# Nanobody design against phosphoenolpyruvate synthase regulatory protein

The target was the phosphoenolpyruvate synthase regulatory protein of Gammaproteobacteria, possibly a single domain of it. Its site combined a largely hydrophobic helical surface with loops bearing acidic and basic side chains.

Target sequence: MVSSCVDSGLSIILAESGGLMLDVFAPFIEPLERELAVNRHSRVGQAHGMVDFETYHRRINAMNFALTHDDGIAINYDDADVILVAVSRAGKTPTCIYLALHYGVRAANYPLTDEDLEQDRLPPRLRPYRKKLFGLTIDPDRLQQIRQERRPNSRYANLETCRREVAAAETMFRMERIPTLSTTHTSIEEISSKVLGTLGLQREMY

Starting nanobody sequence: QVQLQESGGGLVQPGGSLRLSCAASGTTFSSFLMGWYRQAPGKERELVASILPGFPDIYAESVEGRFTISRDNVKNTLYLQMNSLKPEDTAMYYCRDILLDSWGQGTQVTVSS

Here is the predicted structure of the unmutated complex.
């Protein structure tokens, strides 16, 4: 992994050779953790077992799924293994990408809109999929810091706005009994592991 | 923070071709997962194509075989080559850094006879 493993040709060859999947994608871990604004607690660079063709194919399909079901774009979630629900910048997209890359999990991402947050009830589009939902929450002060770095001095990054959004989302999760995890001090690896365990999802590679 | 600027849109006849460009500036090293999206009038925004080093490029079914996403790492520029254009491809096209959730301003593509 020390050389230019991210060159398209070399990266593909190393991934198909197995055992180097995590190392091929190591350059992407820091951007994923930066989006979540969490400390990195796990070591990167330990090669996992052999990556066979079926396991690689599942990851490709899971990545395709995560990207086509990101940011509320999808109209249905029948093929989702999990649907991550949260306010903007609470860590949904990086977690979905991590689940796809490391576990081959089909993760969709639903960002709660202002309209959704005016209700204590689950958005109608998500109700048929209640057993697939997992909520992400975050300390409002931490959310404000993340949003401020992204869009300085905006209403989006206003502390009162962050507090209202987080409180509304947490109320919805509680009222709807949606399993929830705070991302404030939790690494992307820990978040992903908790999602898998709570929803009873099998780890594909391990 | 990354800033994205699209170009290359325009009016083209059915069957024609266009090449969209997206110049990225700012934090260039964090722009690994990039995508093209489009939004037709009265429709939801949809993923057209995405690129992640080490993974196959991903395309919407409606454009597979006709569109090609690529990236020039030296110029920090994302491309969308659009061939065999159809009226249904008419839309505003947006470049996105997916992990940063950063969007360009968009470039209009109009396919009409």
């Amino acid at each position: 992994m020390v050389s230019s493993c991210v060159d398209s040709g070399l990266s593909i060859i190393l991934a198909e050779s197995g055992g180097l999947m995590l190392d091929v994608f190591a350059p992407f871990i820091e951007p994923l953790e930066r989006e979540l604004a969490v400390n990195r607690h796990s070591r990167v660079g330990q090669a996992h077992g052999m990556v066979d063709f079926e396991t690689y194919h599942r990851r490709i399909n899971a990545m395709n799924f995560a990207l086509t079901h990101d940011d509320g774009i999808a109209i249905n979630y029948d093929d989702a293994d999990v649907i991550l629900v949260a306010v903007s910048r609470a860590g949904k997209t990086p977690t979905c990408i991590y689940l796809a890359l490391h576990y081959g999990v089909r993760a969709a991402n639903y960002p709660l809109t202002d309209e959704d947050l005016e209700q204590d009830r689950l958005p109608p589009r998500l109700r048929p999929y209640r057993k697939k939902l997992f909520g992400l929450t975050i300390d409002p002060d931490r959310l404000q810091q993340i949003r401020q770095e992204r869009r300085p001095n905006s209403r989006y990054a206003n502390l009162e706005t962050c507090r209202r959004e987080v409180a509304a989302a947490e109320t919805m999760f509680r009222m709807e009994r949606i399993p929830t995890l705070s991302t404030t001090h939790t690494s992307i690896e820990e978040i992903s592991s908790k999602v898998l365990g709570t929803l009873g999802l099998q780890r594909e590679m391990y | 923070q990354v800033q994205l600027q699209e170009s290359g849109g325009g009016l083209v006849q059915p069957g024609g071709s266009l090449r969209l460009s997206c110049a990225a500036s700012g934090t260039t090293f964090s722009s690994f997962l990039m995508g093209w999206y489009r939004q037709a009038p009265g429709k939801e925004r949809e993923l057209v194509a995405s690129i992640l080093p080490g993974f196959p490029d991903i395309y919407a079914e409606s454009v597979e075989g006709r569109f090609t996403i690529s990236r020039d790492n030296v110029k920090n520029t994302l491309y969308l080559q659009m061939n065999s254009l159809k009226p249904e491809d008419t839309a505003m096209y947006y470049c996105r850094d997916i992990l940063l959730d950063s969007w360009g301003q968009g470039t209009q593509v109009t396919v009409s006879s």

All structures and outcomes here were computed, with no affinity measurements behind them. Numbering runs sequentially along each chain rather than following an antibody scheme.

The 113-residue nanobody initially laid CDR2 against the helices and extended CDR3 toward the loops. Each mutant was made from the incumbent, the best design up to that point, and compared with it.

## 1. R96H

R96, in the binder's CDR3, formed a salt bridge with target D70. With R96H, predicted binding deteriorated sharply, and the starting design remained the incumbent. The mutant could not be placed reliably on the target. Histidine, shorter and mostly neutral, probably could not sustain the bridge.

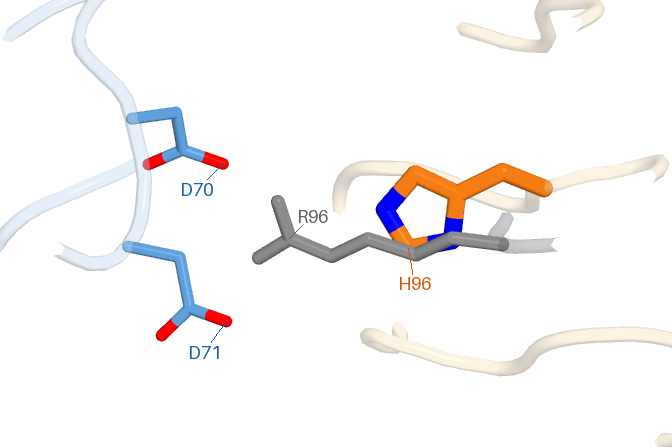
R96H near target D70 and D71, with the old side chain gray, the new one orange and target residues blue. These views use one predicted model apiece and draw its polar contacts as dashes; only those that persist from model to model count as bonds in the text.

## 2. P56M

The binder's CDR2 residue P56 rested against target I60. For the P56M mutant, the computed strength of binding shrank, and it was dropped. No dependable pose emerged. Methionine is also hydrophobic, so the loss may reflect proline's compact shape or its restraint of the loop.

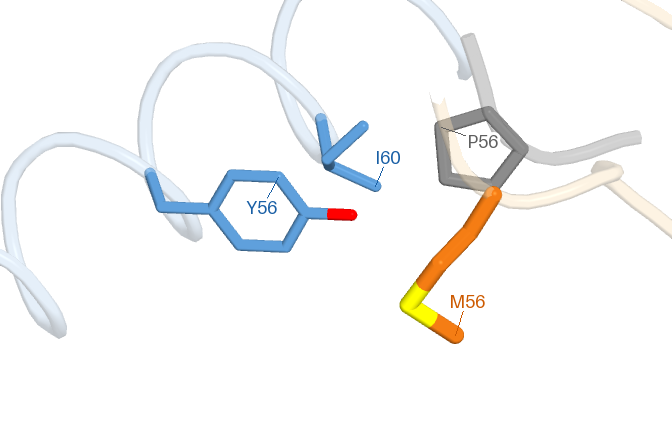
P56M with target Y56 and I60.

## 3. F55Y

In CDR2, binder F55 lay against target I60, M63 and L101. By the model's reckoning, F55Y bound about as well as the incumbent, which stayed. In a shifted pose, tyrosine kept target I60 and L101 and exchanged M63 for I29 and L32. The patch apparently accepted a similarly sized ring.

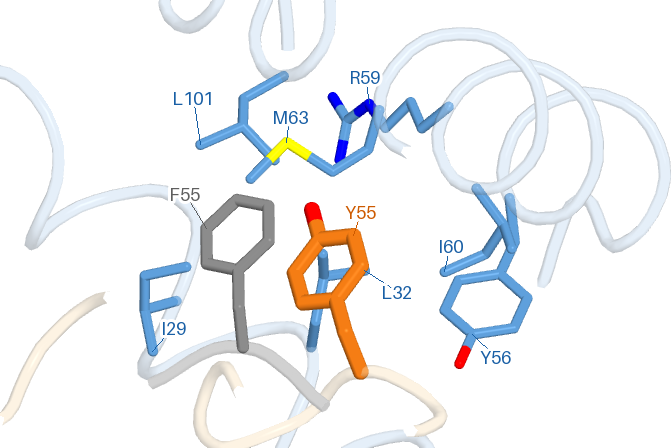
F55Y among target I29, L32, I60, M63 and L101.

## 4. D101R

The binder's CDR3 residue D101 touched target R89 but sat close to another negative charge, target D71. With D101R, predicted binding improved, making this the new incumbent.

The pose shifted, and arginine formed a salt bridge with target D71. Binder Y37 gained a hydrogen bond to the backbone of target L67, while binder P56 and W103 met target Y56 and I73, respectively. Turning repulsion into attraction likely outweighed placing a positive charge near target R89 and K92.

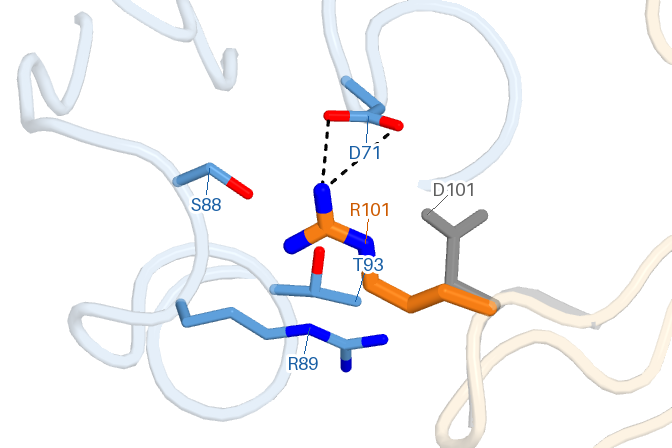
D101R with target D71, S88 and R89, the old binder superimposed on the new pose.

## 5. F55Y/R96V

Binder F55 contacted target I60, M63 and L101, and binder R96 paired with target D70. For the F55Y/R96V mutant, the modelled strength of binding fell steeply, and it was discarded. No credible pose was found. Since F55Y alone had been tolerated earlier, losing the arginine's charge was the likelier cause, although R96V was never tested alone.

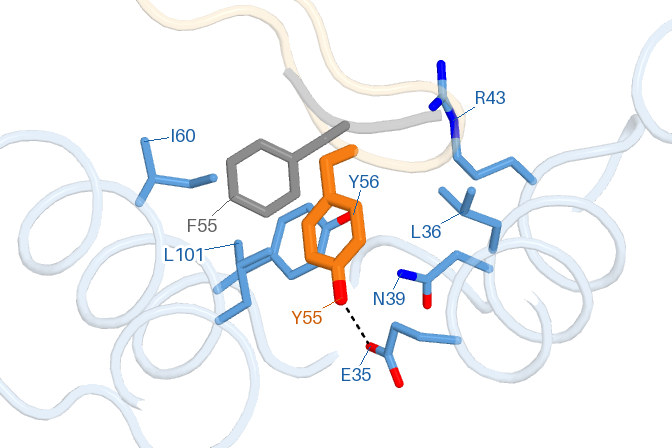
F55Y with target Y56, I60 and L101.

## 6. L52M

L52, in the binder's CDR2, leaned on target L101. The model rated L52M a stronger binder, and it became the incumbent, retaining D101R. Methionine held that contact and added target F25 and M63. Its longer, flexible side chain probably filled the hydrophobic surface more completely than branched leucine.

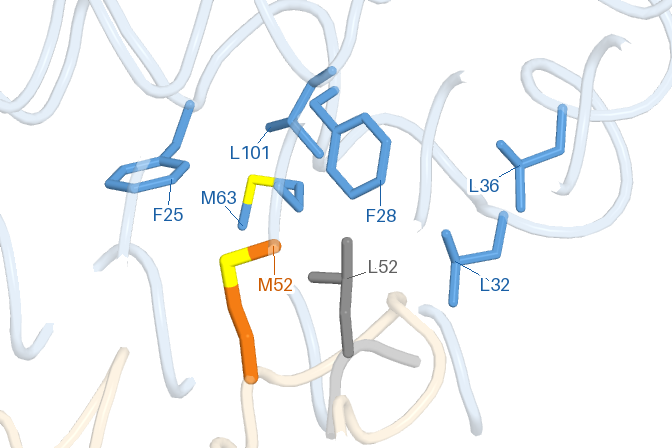
L52M with target F25, M63 and L101.

## 7. F55W

Binder F55 still nestled against target I60, M63 and L101. With F55W, predicted binding deteriorated, so phenylalanine stayed. Tryptophan kept target I60 and L101, gained L32 and R59, and lost M63. Tyrosine had also lost that contact without penalty, so the larger ring's fit was a more plausible explanation.

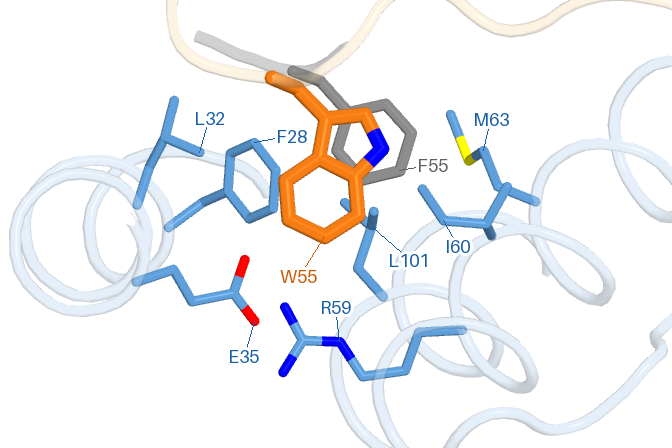
F55W among target L32, R59, I60, M63 and L101.

## 8. S30T/Y59S

Binder S30 in CDR1 grazed target I13, and binder Y59 in CDR2 brushed target N64. For the S30T/Y59S mutant, the expected strength of binding declined, and neither mutation was kept. T30 had no persistent target contact, while S59 still skimmed target N64. These small differences did not explain the loss or identify the mutation responsible.

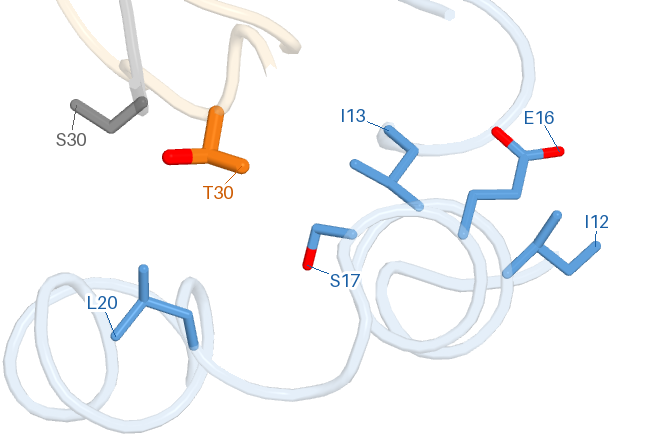
S30T near target I12, I13 and E16.

## 9. R101D

Binder R101 bridged to target D71 and hydrogen-bonded to target S88, while lying near target R89. By the model's reckoning, the R101D reversion was a far weaker binder, so arginine stayed.

Aspartate contacted target R89, including through a backbone hydrogen bond, but again faced the like charge of target D71. The pose moved, breaking binder Y37's hydrogen bond to target L67 and binder R96's bridge to target D71. Together with mutant 4, this suggested that position 101 helped seat the wider interface.

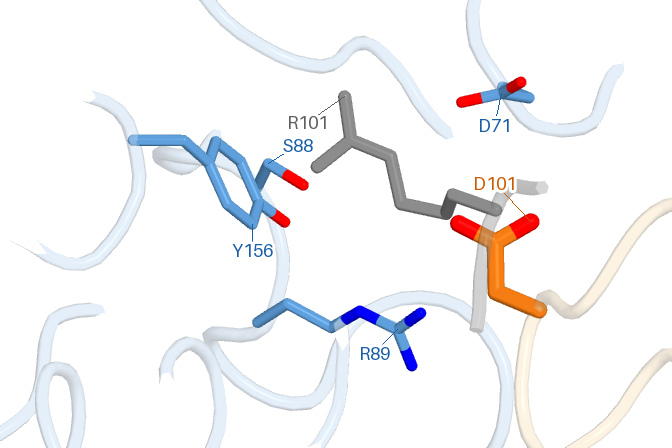
R101D with target D71, S88 and R89.

## 10. F29N/S30W

In the binder's CDR1, F29 made no lasting target contact and S30 only grazed target I13. With F29N/S30W, computed binding worsened, and the incumbent stood. The pose shifted, and neither new residue engaged the target steadily. A change in loop shape was possible, but the contacts offered no explanation.

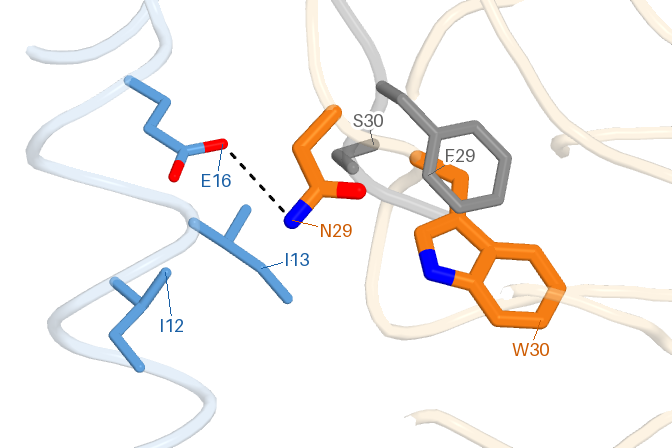
F29N/S30W near target I12, I13 and E16.

## 11. S50M

The binder's CDR2 residue S50 lightly touched target L67. For the S50M mutant, the predicted strength of binding dropped greatly, and serine was retained. The model found no trustworthy pose. There may have been too little room for methionine, however well its chemistry suited a neighbouring leucine.

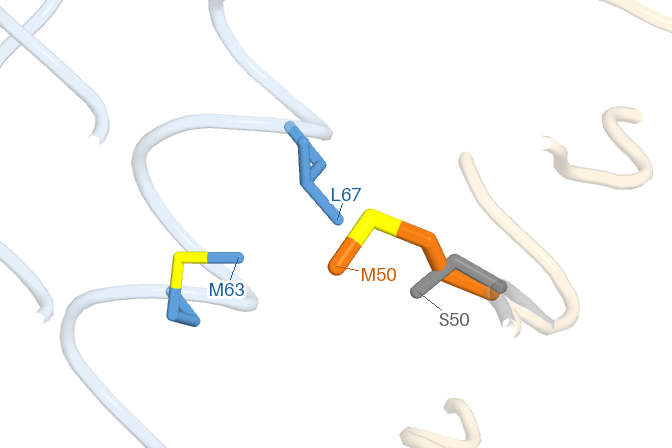
S50M with target M63 and L67, the mutant superimposed on the earlier design's pose.

## 12. F32I

Binder F32, in CDR1, sat against target F25 and I29. The model judged F32I about as good a binder as the incumbent, and it was not adopted. Isoleucine kept only target F25, suggesting that a smaller hydrophobic side chain sufficed here.

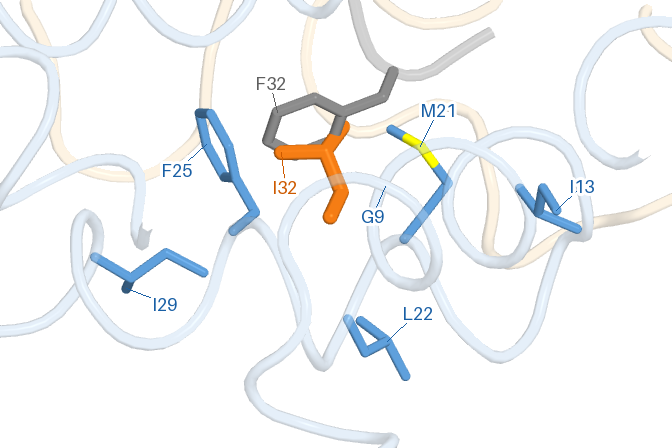
F32I with target F25 and I29.

## 13. Y59F/L100D

Binder Y59 brushed target N64, while binder L100, in CDR3, made a backbone hydrogen bond to target R89. With Y59F/L100D, predicted binding improved, and both mutations entered the incumbent.

F59 gained a backbone hydrogen bond to target N64, whereas D100 made only glancing contact with target R89 and R150. Aspartate may have suited those positive neighbours, or removing the tyrosine hydroxyl may have let the backbone settle. Neither mutation was isolated, so the credit could not be assigned.

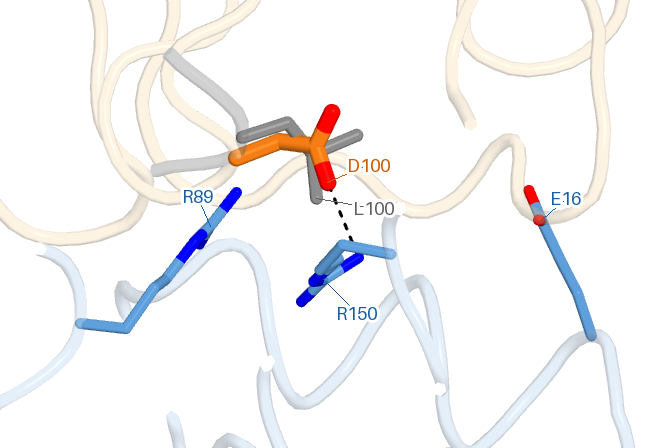
L100D near target R89 and R150.

## 14. P53H

P53, in the binder's CDR2, had no sustained target contact. For the P53H mutant, the modelled strength of binding held roughly level, leaving the incumbent in place. Although the pose shifted, histidine also found no steady partner, consistent with a position contributing little directly.

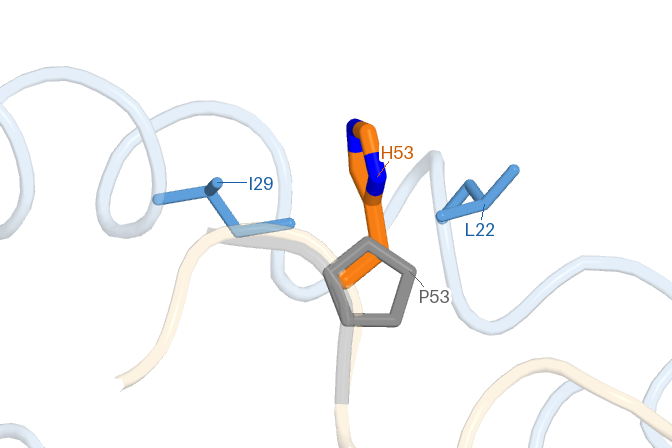
P53H near target L22 and I29, the old binder superimposed on the new pose.

## 15. F55I/R96K

Binder F55 now contacted target R59, I60, M63 and L101, and binder R96 bridged to target D70 and D71. By the model's reckoning, F55I/R96K was a much weaker binder, and it was set aside.

Lysine preserved both salt bridges, but isoleucine merely grazed target L101, and the shifted pose separated binder P56 from target I60. Lost aromatic packing seemed the likelier cause, though a cost from lysine could not be excluded.

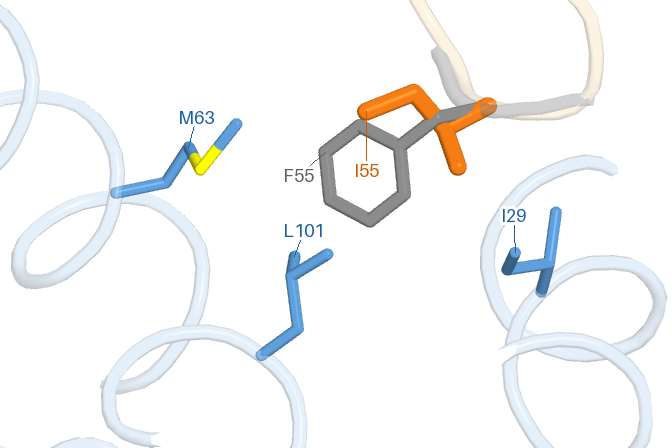
F55I with target I29, M63 and L101, the old binder superimposed on the new pose.

## 16. D100E

Binder D100 sat at the fringe of target R89 and R150. With D100E, predicted binding remained essentially unchanged, so aspartate stayed. The longer glutamate formed a salt bridge with target R150, and a pose shift brought binder L33 against target L67. The cost of desolvating and ordering the side chain may have offset these gains.

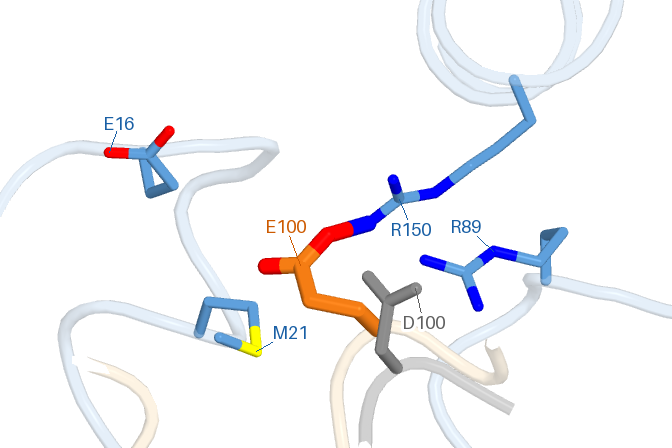
D100E with target R89 and R150.

## The resulting design

The best design overall was mutant 13, carrying L52M/Y59F/L100D/D101R. It was predicted to bind far better than the starting nanobody, with a confidently modelled interface.

Final nanobody sequence: QVQLQESGGGLVQPGGSLRLSCAASGTTFSSFLMGWYRQAPGKERELVASIMPGFPDIFAESVEGRFTISRDNVKNTLYLQMNSLKPEDTAMYYCRDILDRSWGQGTQVTVSS

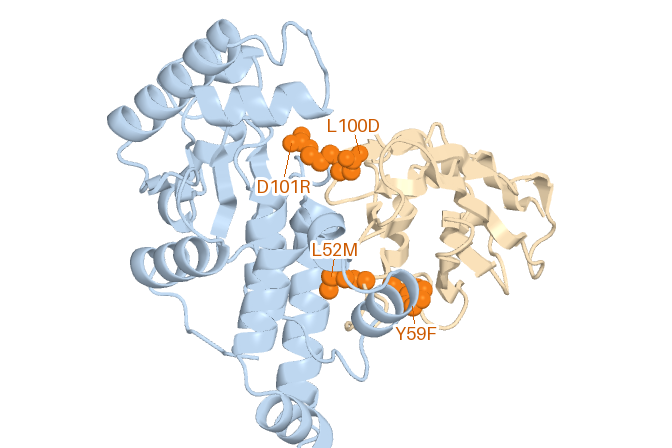
The whole final complex, with the target pale blue, the binder pale orange and side chains differing from the start as orange spheres.

## What this target wants

The predictions favored positive charge facing target D70 and D71, supplied by arginines at binder positions 96 and 101. Against target I60, M63 and L101, they favored hydrophobic CDR2 residues: methionine at 52, a phenylalanine-sized ring at 55 and proline at 56. Binder Y37, L47 and I98 supported the interface around target L67, although these were never varied.

Binder F59 and D100 were favored as a pair, with glutamate an equivalent option at 100. Positions 32 and 53 each tolerated the one substitution tried.

The predictions argued against aspartate at binder position 101, loss of charge at 96, tryptophan at 55, and methionine at 50 or 56. F55I/R96K and both pairs that altered S30 were also disfavored, without any single mutation being shown responsible.